Designing a minibinder for a DUF6879 family protein

The starting design is a 76-residue minibinder with three helices, and it has no reliably predicted position on its target, a DUF6879 family protein from Streptosporangiales. All structures and binding outcomes here are computed, not measured.

Target sequence, possibly a single domain: MRLENDVWQAYFETFQHSAFRLETHPVYAVPGEDSTFQRFLSGERPTGEHAKEWTDKVRRYLSTNRSISRVHVVTRPLSDYLRYEFSWWYRFNAEAGEDIRILDVTDRPDLDLPGYDFYLFDESRVVKMLYRSDGTQTGRELLEDADPTEYIRYRDTAVRESVPFAEYVADRP

Starting design: SDDDDVLDEDEKELLAVVFAFQAKGAVPDLNFEGASTETVRRVLEDARARKESSDNPSFWERVIRLLEKLLRRKQQ

Co-folded model of the target and the binder:
């Protein structure tokens, strides 16, 4: 079932325990990021003010005993977009308490992981994130027939094989 | 009516999400149309609590109004 924006927002308001995302793309064409991306390219250093809406939400999840996490599967060399995402977003989001991990597959064969992005909410609801190869989002699909156990296994594999974001960037400038 | 108590398709989808998360562990994929009056009251109480802790209280106000509408329909 395709999910429209206000129903999609409802997922982030209503989950009870956990939200996990697998990220697989080197570029995302996110509406509203053009200005911050250009500021990154110009060499500006971020203050974190631009991330406040999300970081406040992360802190609220934690204060109500909910977790938010992601694993981003990357292949080096890192794209300009990934360097931007790491420095302008992940740094602040991780400081707020989002569990962000990097799975670097440059020198590894593909693990048994899907080649697409998904969210797993409360270990029960799976939403597939649809993208063109250029990073343009084309939709979100609730997988009504998905076996949650399979997606829990994907998450556990991705988490086990990844490293925390802060560790990754400290070891690999 | 009763027109004030009718849920349109967007409202039904929103309630389906709320019930899917609130009913987890009791009945997987619980449809709100089959939920008992007791279950609807529990979900409504949870929504009121979530409104107080949310950075988006207007979302929860909308959810609360829809749950109250649903509860009225089930009690008739």
């Amino acid at each position: 079932m395709r999910l429209e924006n206000d129903v999609w927002q409802a997922y982030f308001e209503t989950f009870q325990h956990s939200a996990f995302r697998l990220e697989t793309h080197p570029v995302y064409a996110v509406p509203g990021e053009d200005s911050t991306f250009q500021r990154f390219l110009s060499g500006e250093r971020p203050t974190g003010e631009h991330a406040k809406e999300w970081t406040d939400k992360v802190r609220r999840y934690l204060s109500t005993n909910r977790s938010i996490s992601r694993v981003h599967v990357v292949t080096r060399p890192l794209s300009d977009y990934l360097r931007y995402e790491f420095s302008w977003w992940y740094r602040f989001n991780a400081e707020a308490g989002e569990d962000i991990r990097i799975l670097d597959v440059t020198d590894r064969p593909d693990l048994d992981l899907p080649g697409y992005d998904f969210y797993l909410f409360d270990e029960s609801r799976v939403v597939k994130m649809l993208y063109r190869s250029d990073g343009t989002q084309t939709g979100r699909e609730l997988l009504e027939d998905a076996d949650p156990t399979e997606y829990i296994r994907y998450r556990d594999t991705a988490v086990r094989e990844s490293v925390p974001f802060a560790e990754y960037v400290a070891d690999r400038p | 009516s009763d027109d004030d108590d009718v849920l349109d398709e967007d409202e039904k989808e929103l309630l389906a999400v709320v019930f899917a998360f609130q009913a987890k562990g009791a009945v997987p994929d619980l449809n709100f149309e089959g939920a008992s009056t007791e279950t609807v009251r529990r979900v409504l109480e949870d929504a009121r609590a979530r409104k107080e802790s949310s950075d988006n209280p207007s979302f929860w106000e909308r959810v609360i109004r829809l749950l109250e509408k649903l509860l009225r329909r089930k009690q008739q």

Each variant is built on the best design so far and compared with it. Residues belong to the binder unless marked as the target's.

1. Problem: V27N puts a polar amide in place of a loop valine, whose contacts are unknown without a settled pose. What happens? Solution: The change is expected to help, and it is kept. N27 makes no consistent contact with the target, so any benefit is probably indirect, perhaps through the loop's shape.

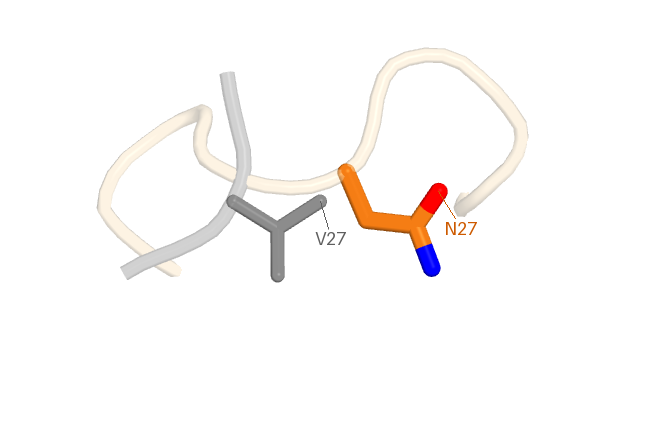
V27N, with no target residue near enough to draw; close-ups show old side chains in gray, new ones in orange and target residues in blue. The close-ups each come from a single predicted structure, whose polar contacts are dashed; some don't hold up in repeat predictions, and the text doesn't count them.

2. Problem: V18, in helix 1, only grazes target T14. What does V18G do? Solution: Predicted binding is much weaker, and the binder has no clear placement. So small a contact hardly explains this; more likely, flexible glycine destabilizes the helix or leaves a gap in the binder's own packing.

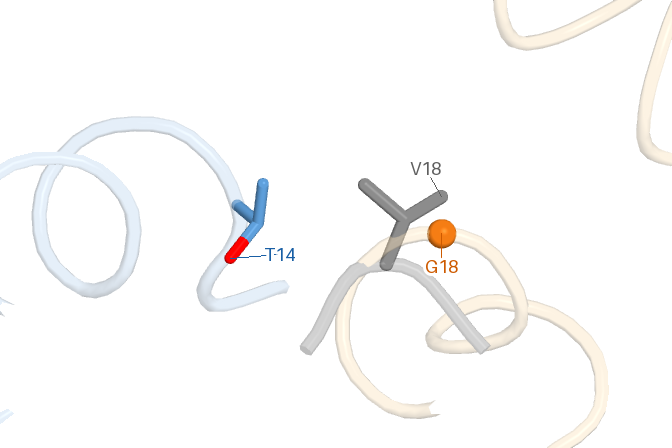
V18G beside target T14.

3. Problem: V17, also in helix 1, rests against target A10 and Y11. How does V17E fare? Solution: It is predicted to be deleterious, with no dependable pose. A carboxylate is costly to strip of water, so it probably suits this nonpolar patch poorly.

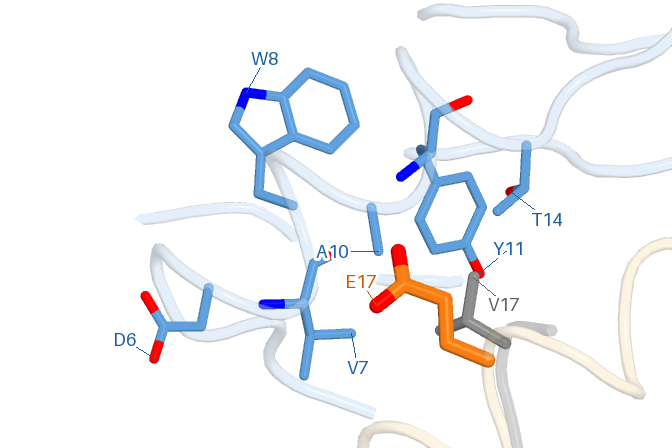
V17E overlaid on the earlier design's pose, near target V7, A10 and Y11.

4. Problem: E13 in helix 1 lies against target V7. R50 in helix 2 hydrogen-bonds to the backbone of target E13 and F15, close to the like-charged target R66. What follows from E13K+R50K? Solution: The pair is predicted to be neutral and is not kept. K13 just brushes target V7, K50 just brushes target Q16, and Q22 loses its hydrogen bond to target Q16. These contacts seem dispensable, unless the changes offset each other.

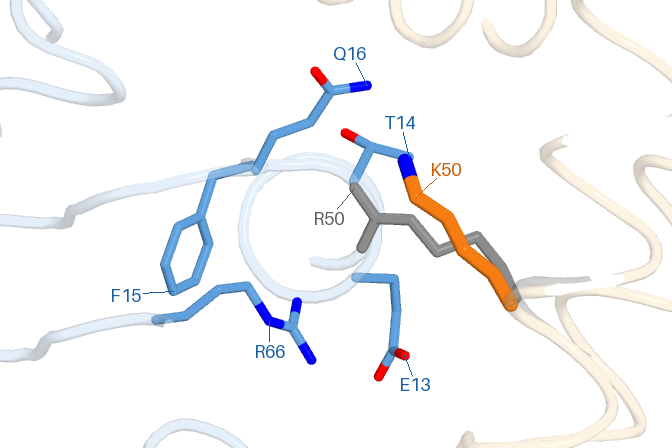
R50K near target E13, F15, Q16 and R66.

5. Problem: F21 in helix 1 nestles among target Y11, T14, F15, F121, D122 and R125. In helix 2, A47 has no regular target partner, and S53 makes a backbone hydrogen bond with target R60. What about F21L+A47L+S53T? Solution: The variant is far less likely to bind, by the model, and its position is uncertain. Leucine may fill the ring's site poorly, or the bulkier replacements may disturb helix 2.

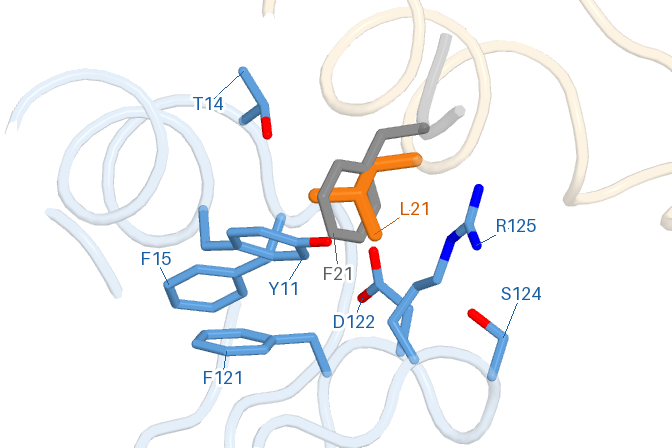
F21L among target Y11, T14, F15, F121, D122 and R125.

6. Problem: The loop residue D55 lies against target R60 and forms a salt bridge with it. What is the effect of D55K? Solution: It is expected to hurt badly, leaving no settled pose. Reversing the charge probably turns attraction into repulsion, since target R60 and nearby target K57 are both positive.

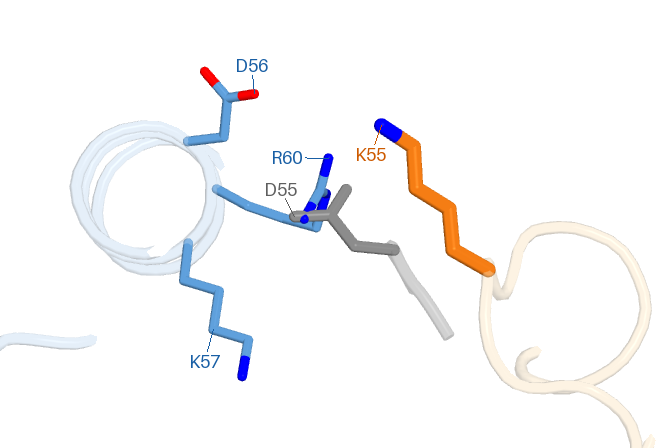
D55K near target D56, K57 and R60.

7. Problem: L14 in helix 1 lightly touches target V7 and A10, and F21 fills its broad site. W60 in helix 3 covers target E13 and T14, hydrogen-bonding to the former. How does L14D+F21I+W60S compare? Solution: The variant is predicted to bind much more weakly and cannot be placed reliably. Losing two aromatic rings and adding a charge near nonpolar residues could each contribute.

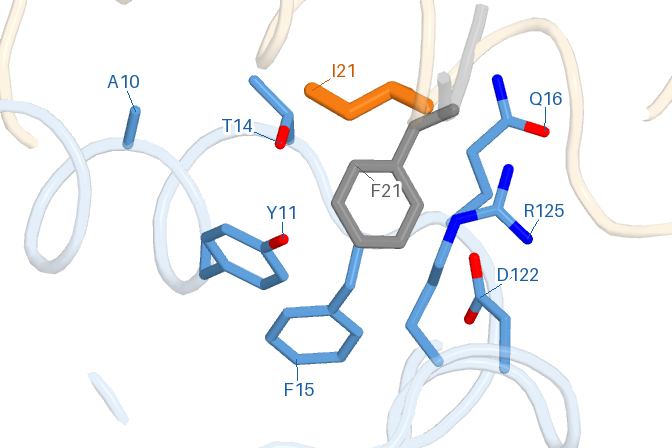
F21I overlaid on the earlier design's pose, near target Y11, T14, F15 and R125.

8. Problem: L14V+Q22Y shortens the leucine that skims target V7 and A10 and replaces the helix 1 glutamine hydrogen-bonded to target Q16. What results? Solution: Predicted binding is weaker, and the pose becomes uncertain. Valine reaches less far and favors helices less than leucine, while tyrosine may be too bulky; their effects cannot be separated.

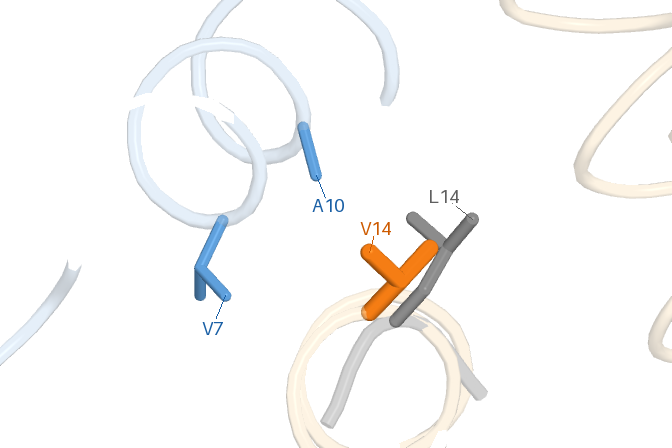
L14V beside target V7 and A10.

9. Problem: V17 meets target A10 and Y11, Q22 bonds to target Q16, and W60 lies over target E13 and T14. What does V17I+Q22L+W60N do? Solution: It is predicted to be strongly deleterious, with no clear binding arrangement. Asparagine cannot supply tryptophan's broad surface, and isoleucine may crowd position 17, but no one change can be blamed.

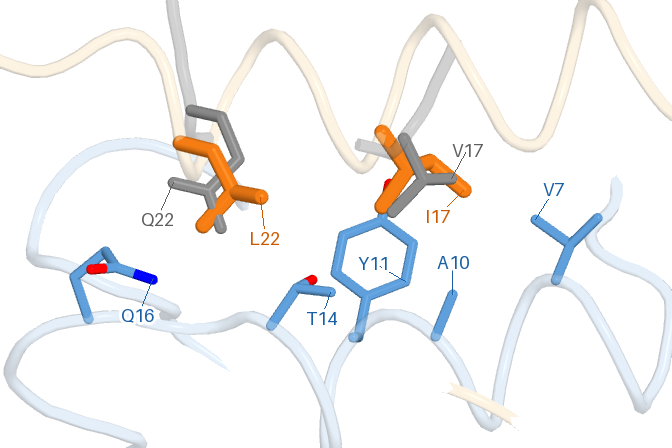
V17I and Q22L near target A10, Y11, T14 and Q16.

10. Problem: V17L+R50K enlarges the residue against target A10 and Y11 and replaces the arginine bonded to the target backbone. How does it fare? Solution: Binding is much less likely, by the model, and no firm pose emerges. R50K was tolerated alongside E13K in variant 4, so suspicion falls on V17L, though it is not tested alone. The site may need valine's compact shape as well as its nonpolar character.

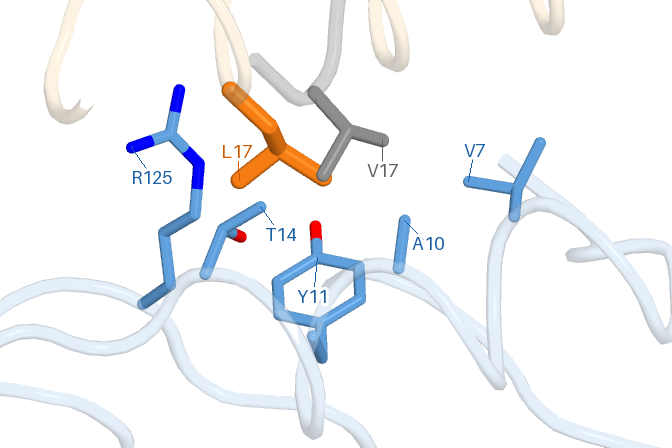
V17L near target V7, A10, Y11 and T14.

11. Problem: F21N puts a small amide where the ring meets target Y11, F15, F121 and their neighbors. What is the outcome? Solution: The change is expected to hurt, and the binder's placement becomes unreliable. The ring's packing probably helps anchor this version of the design, and nothing here makes up for its loss.

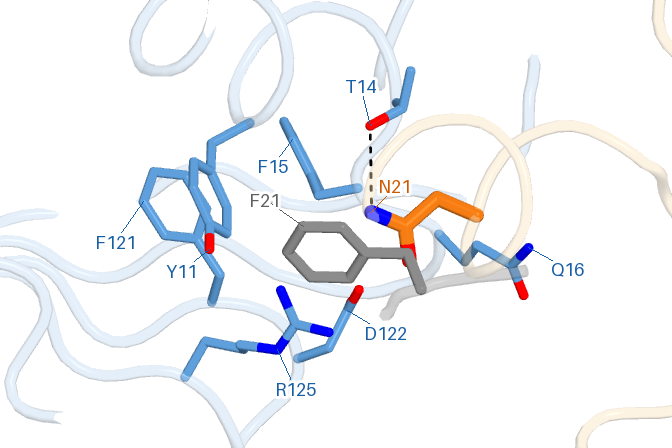
F21N among target Y11, T14, F15, F121, D122 and R125.

12. Problem: L14V+R50H+W60T alters the light contact with target V7 and A10, the bonds to the backbone of target E13 and F15, and the ring over target E13 and T14. What follows? Solution: The variant is predicted to bind more weakly, without a trustworthy pose. Lost tryptophan packing is a plausible cause, but L14V, shared with variant 8, could also be responsible.

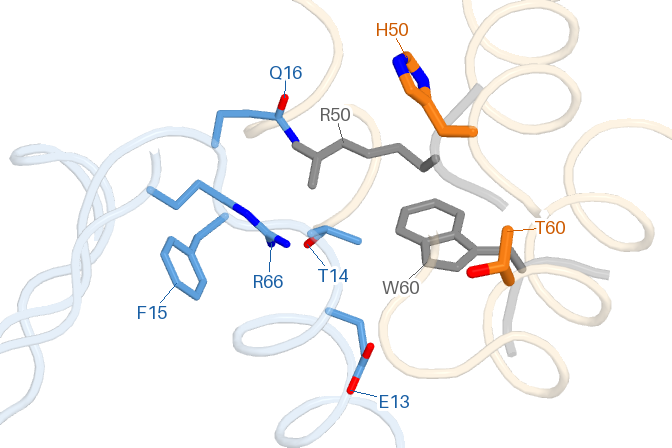
R50H and W60T near target E13, T14, F15, Q16 and R66.

13. Problem: Q22 bonds to target Q16, S53 bonds through backbone to target R60, and F59 in helix 3 presses on target A10, E13 and T14. What about Q22L+S53G+F59I? Solution: Predicted binding is far weaker, and the pose is unresolved. Glycine may loosen helix 2, and isoleucine may cover the target helix less well than a flat ring.

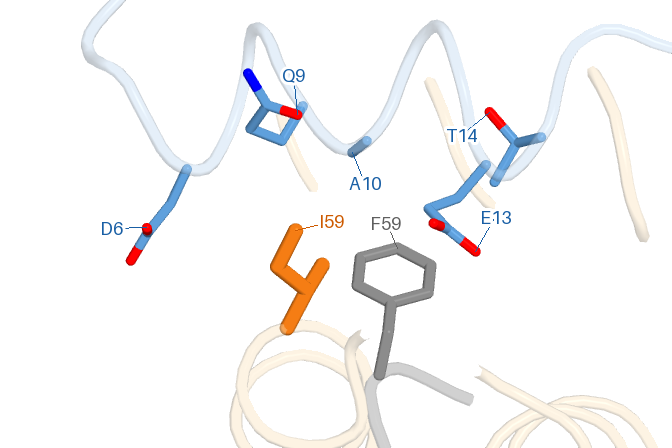
F59I near target A10, E13 and T14.

14. Problem: D10 in helix 1 has no lasting target contact, while F21 reaches across target Y11, T14, F15, F121, D122 and R125. What does D10T+F21S do? Solution: The variant is predicted to bind much more tightly and becomes the best design so far. T10 grazes target D6 and V7, S21 touches only target T14, and N56 gains a hydrogen bond to target E13. The ring is evidently not indispensable. Removing a negative charge near target D6 may outweigh the lost packing, though neither change is tested alone.

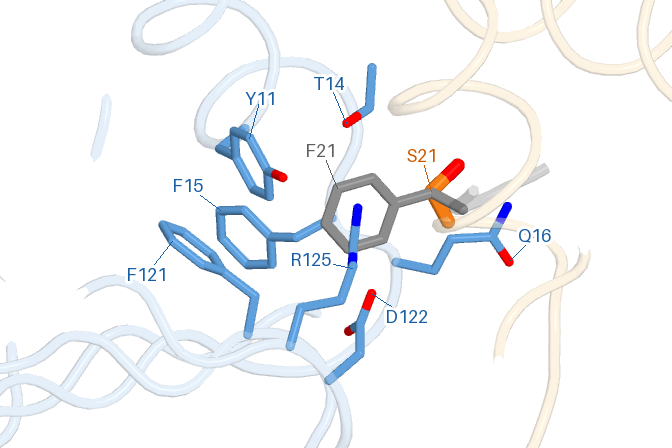
F21S among target Y11, T14, F15, F121, D122 and R125.

15. Problem: L14 now rests on target V7, and F59 on target A10, E13 and T14. D55 forms a salt bridge with target K57 and lies against target R60, near the like-charged target E13. How does L14A+D55E+F59I compare? Solution: It is expected to hurt greatly, and the pose is no longer well defined. Two nonpolar contacts shrink, and the longer glutamate may misplace the charge; any of these could matter.

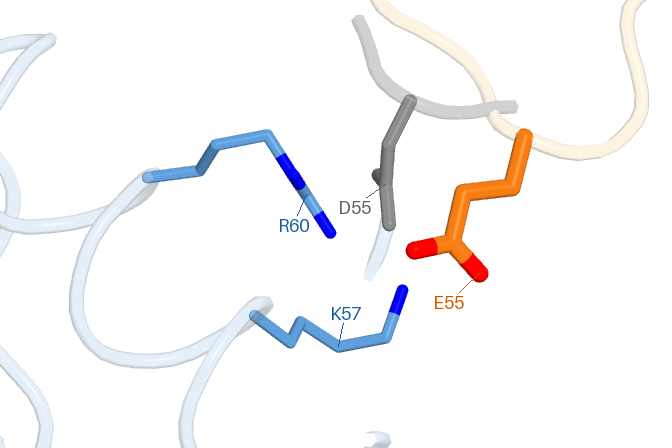
D55E overlaid on the earlier design's pose, beside target K57 and R60.

16. Problem: E13 lies against target V7, S21 against target T14, and Q22 just reaches target Q16. What results from E13A+S21F+Q22M? Solution: The combination is predicted to be beneficial and is carried forward. A13 still meets target V7, F21 recovers its whole site, M22 settles against target T14, and W60 gains a hydrogen bond to target E13. Added nonpolar packing and less negative charge are plausible reasons, with the credit shared among the changes.

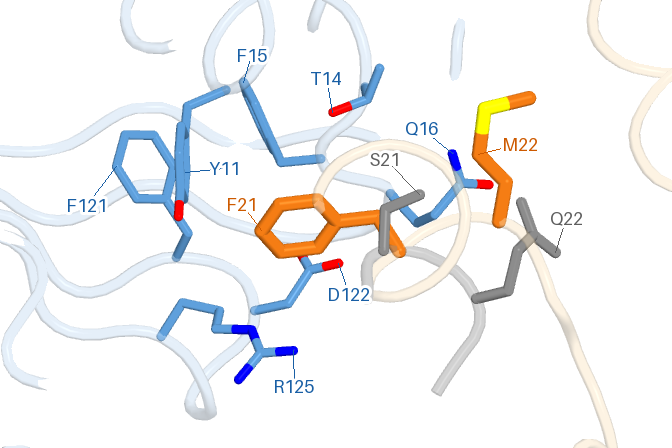
S21F and Q22M near target Y11, T14, F15, Q16, F121 and R125.

17. Problem: L14 contacts target V7, and the loop residue L30 has no consistent target partner. R50 bonds to the backbone of target E13, close to target R66. What is the effect of L14I+L30T+R50A? Solution: Predicted binding is stronger, so all three changes stay. I14 keeps the contact with target V7, T30 and A50 make no regular target contacts, and W60 loses its hydrogen bond to target E13. Relieving repulsion from target R66 may help, but the contacts alone do not explain the gain.

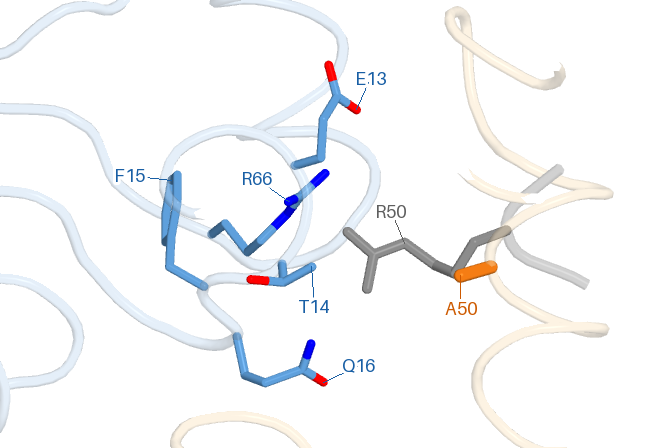
R50A near target E13, F15, Q16 and R66.

18. Problem: A13 and I14 both meet target V7, while D55 pairs with target K57 and lies against target R60. How does A13S+I14N+D55W fare? Solution: The variant is predicted to bind far more weakly. S13 still meets target V7, N14 only skims target D6, V7 and A10, and W55 lies across target E13, K57 and R60. Elsewhere, A20 reaches target R125, and S54 and W60 hydrogen-bond to target E13. However, N56 loses its hold on target E13, and R62 its salt bridge with target D6. The new contacts apparently cannot replace the lost charge pairs and the packing at position 14.

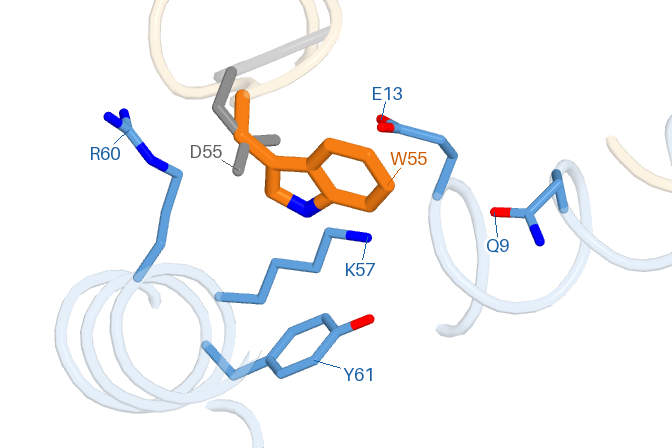
D55W near target E13, K57, R60 and Y61.

The best design overall is variant 17, which carries D10T+E13A+L14I+Q22M+V27N+L30T+R50A. It has a confidently modelled interface and is far more likely to bind than the starting design, by the model.

Final design: SDDDDVLDETEKAILAVVFAFMAKGANPDTNFEGASTETVRRVLEDARAAKESSDNPSFWERVIRLLEKLLRRKQQ

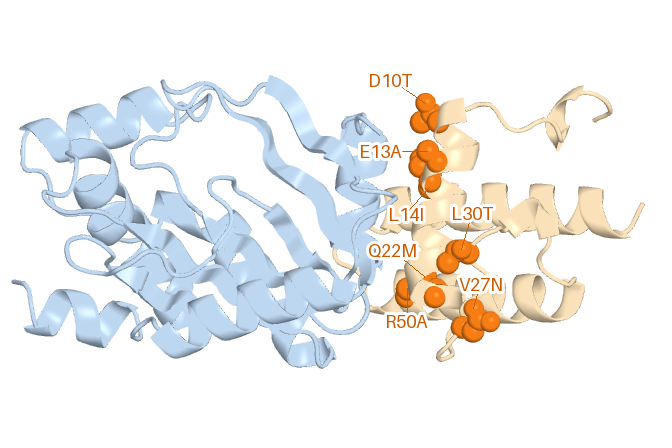
The final complex, with the target in pale blue, the binder in pale orange and side chains that differ from the start as orange spheres.

On this target, the predictions favor nonpolar packing along the helix that includes target V7, A10, Y11 and T14. Binder helix 1 supplies a small A13 and a larger I14 against target V7, a compact V17 against target A10 and Y11, and M22 against target T14. F21 extends the interface to target F15, F121, D122 and R125, although a design with T10 does well without that ring. From helix 3, the aromatic F59 and W60 cover target E13 and T14; every variant replacing either fares worse, but always with other changes present.

Around this packing, the predictions favor matched polar partners: an uncharged T10 hydrogen-bonded to target E4, a negative D55 by target K57 and R60, N56 bonded to target E13, and a positive R62 paired with target D6. S53 adds a backbone hydrogen bond with target R60, while position 50 needs no arginine.

The clearest things to avoid, by the model, are glycine at binder position 18, a negative charge at 17 and a positive charge at 55. Evidence from combined changes also argues against enlarging V17 or making position 14 smaller or polar.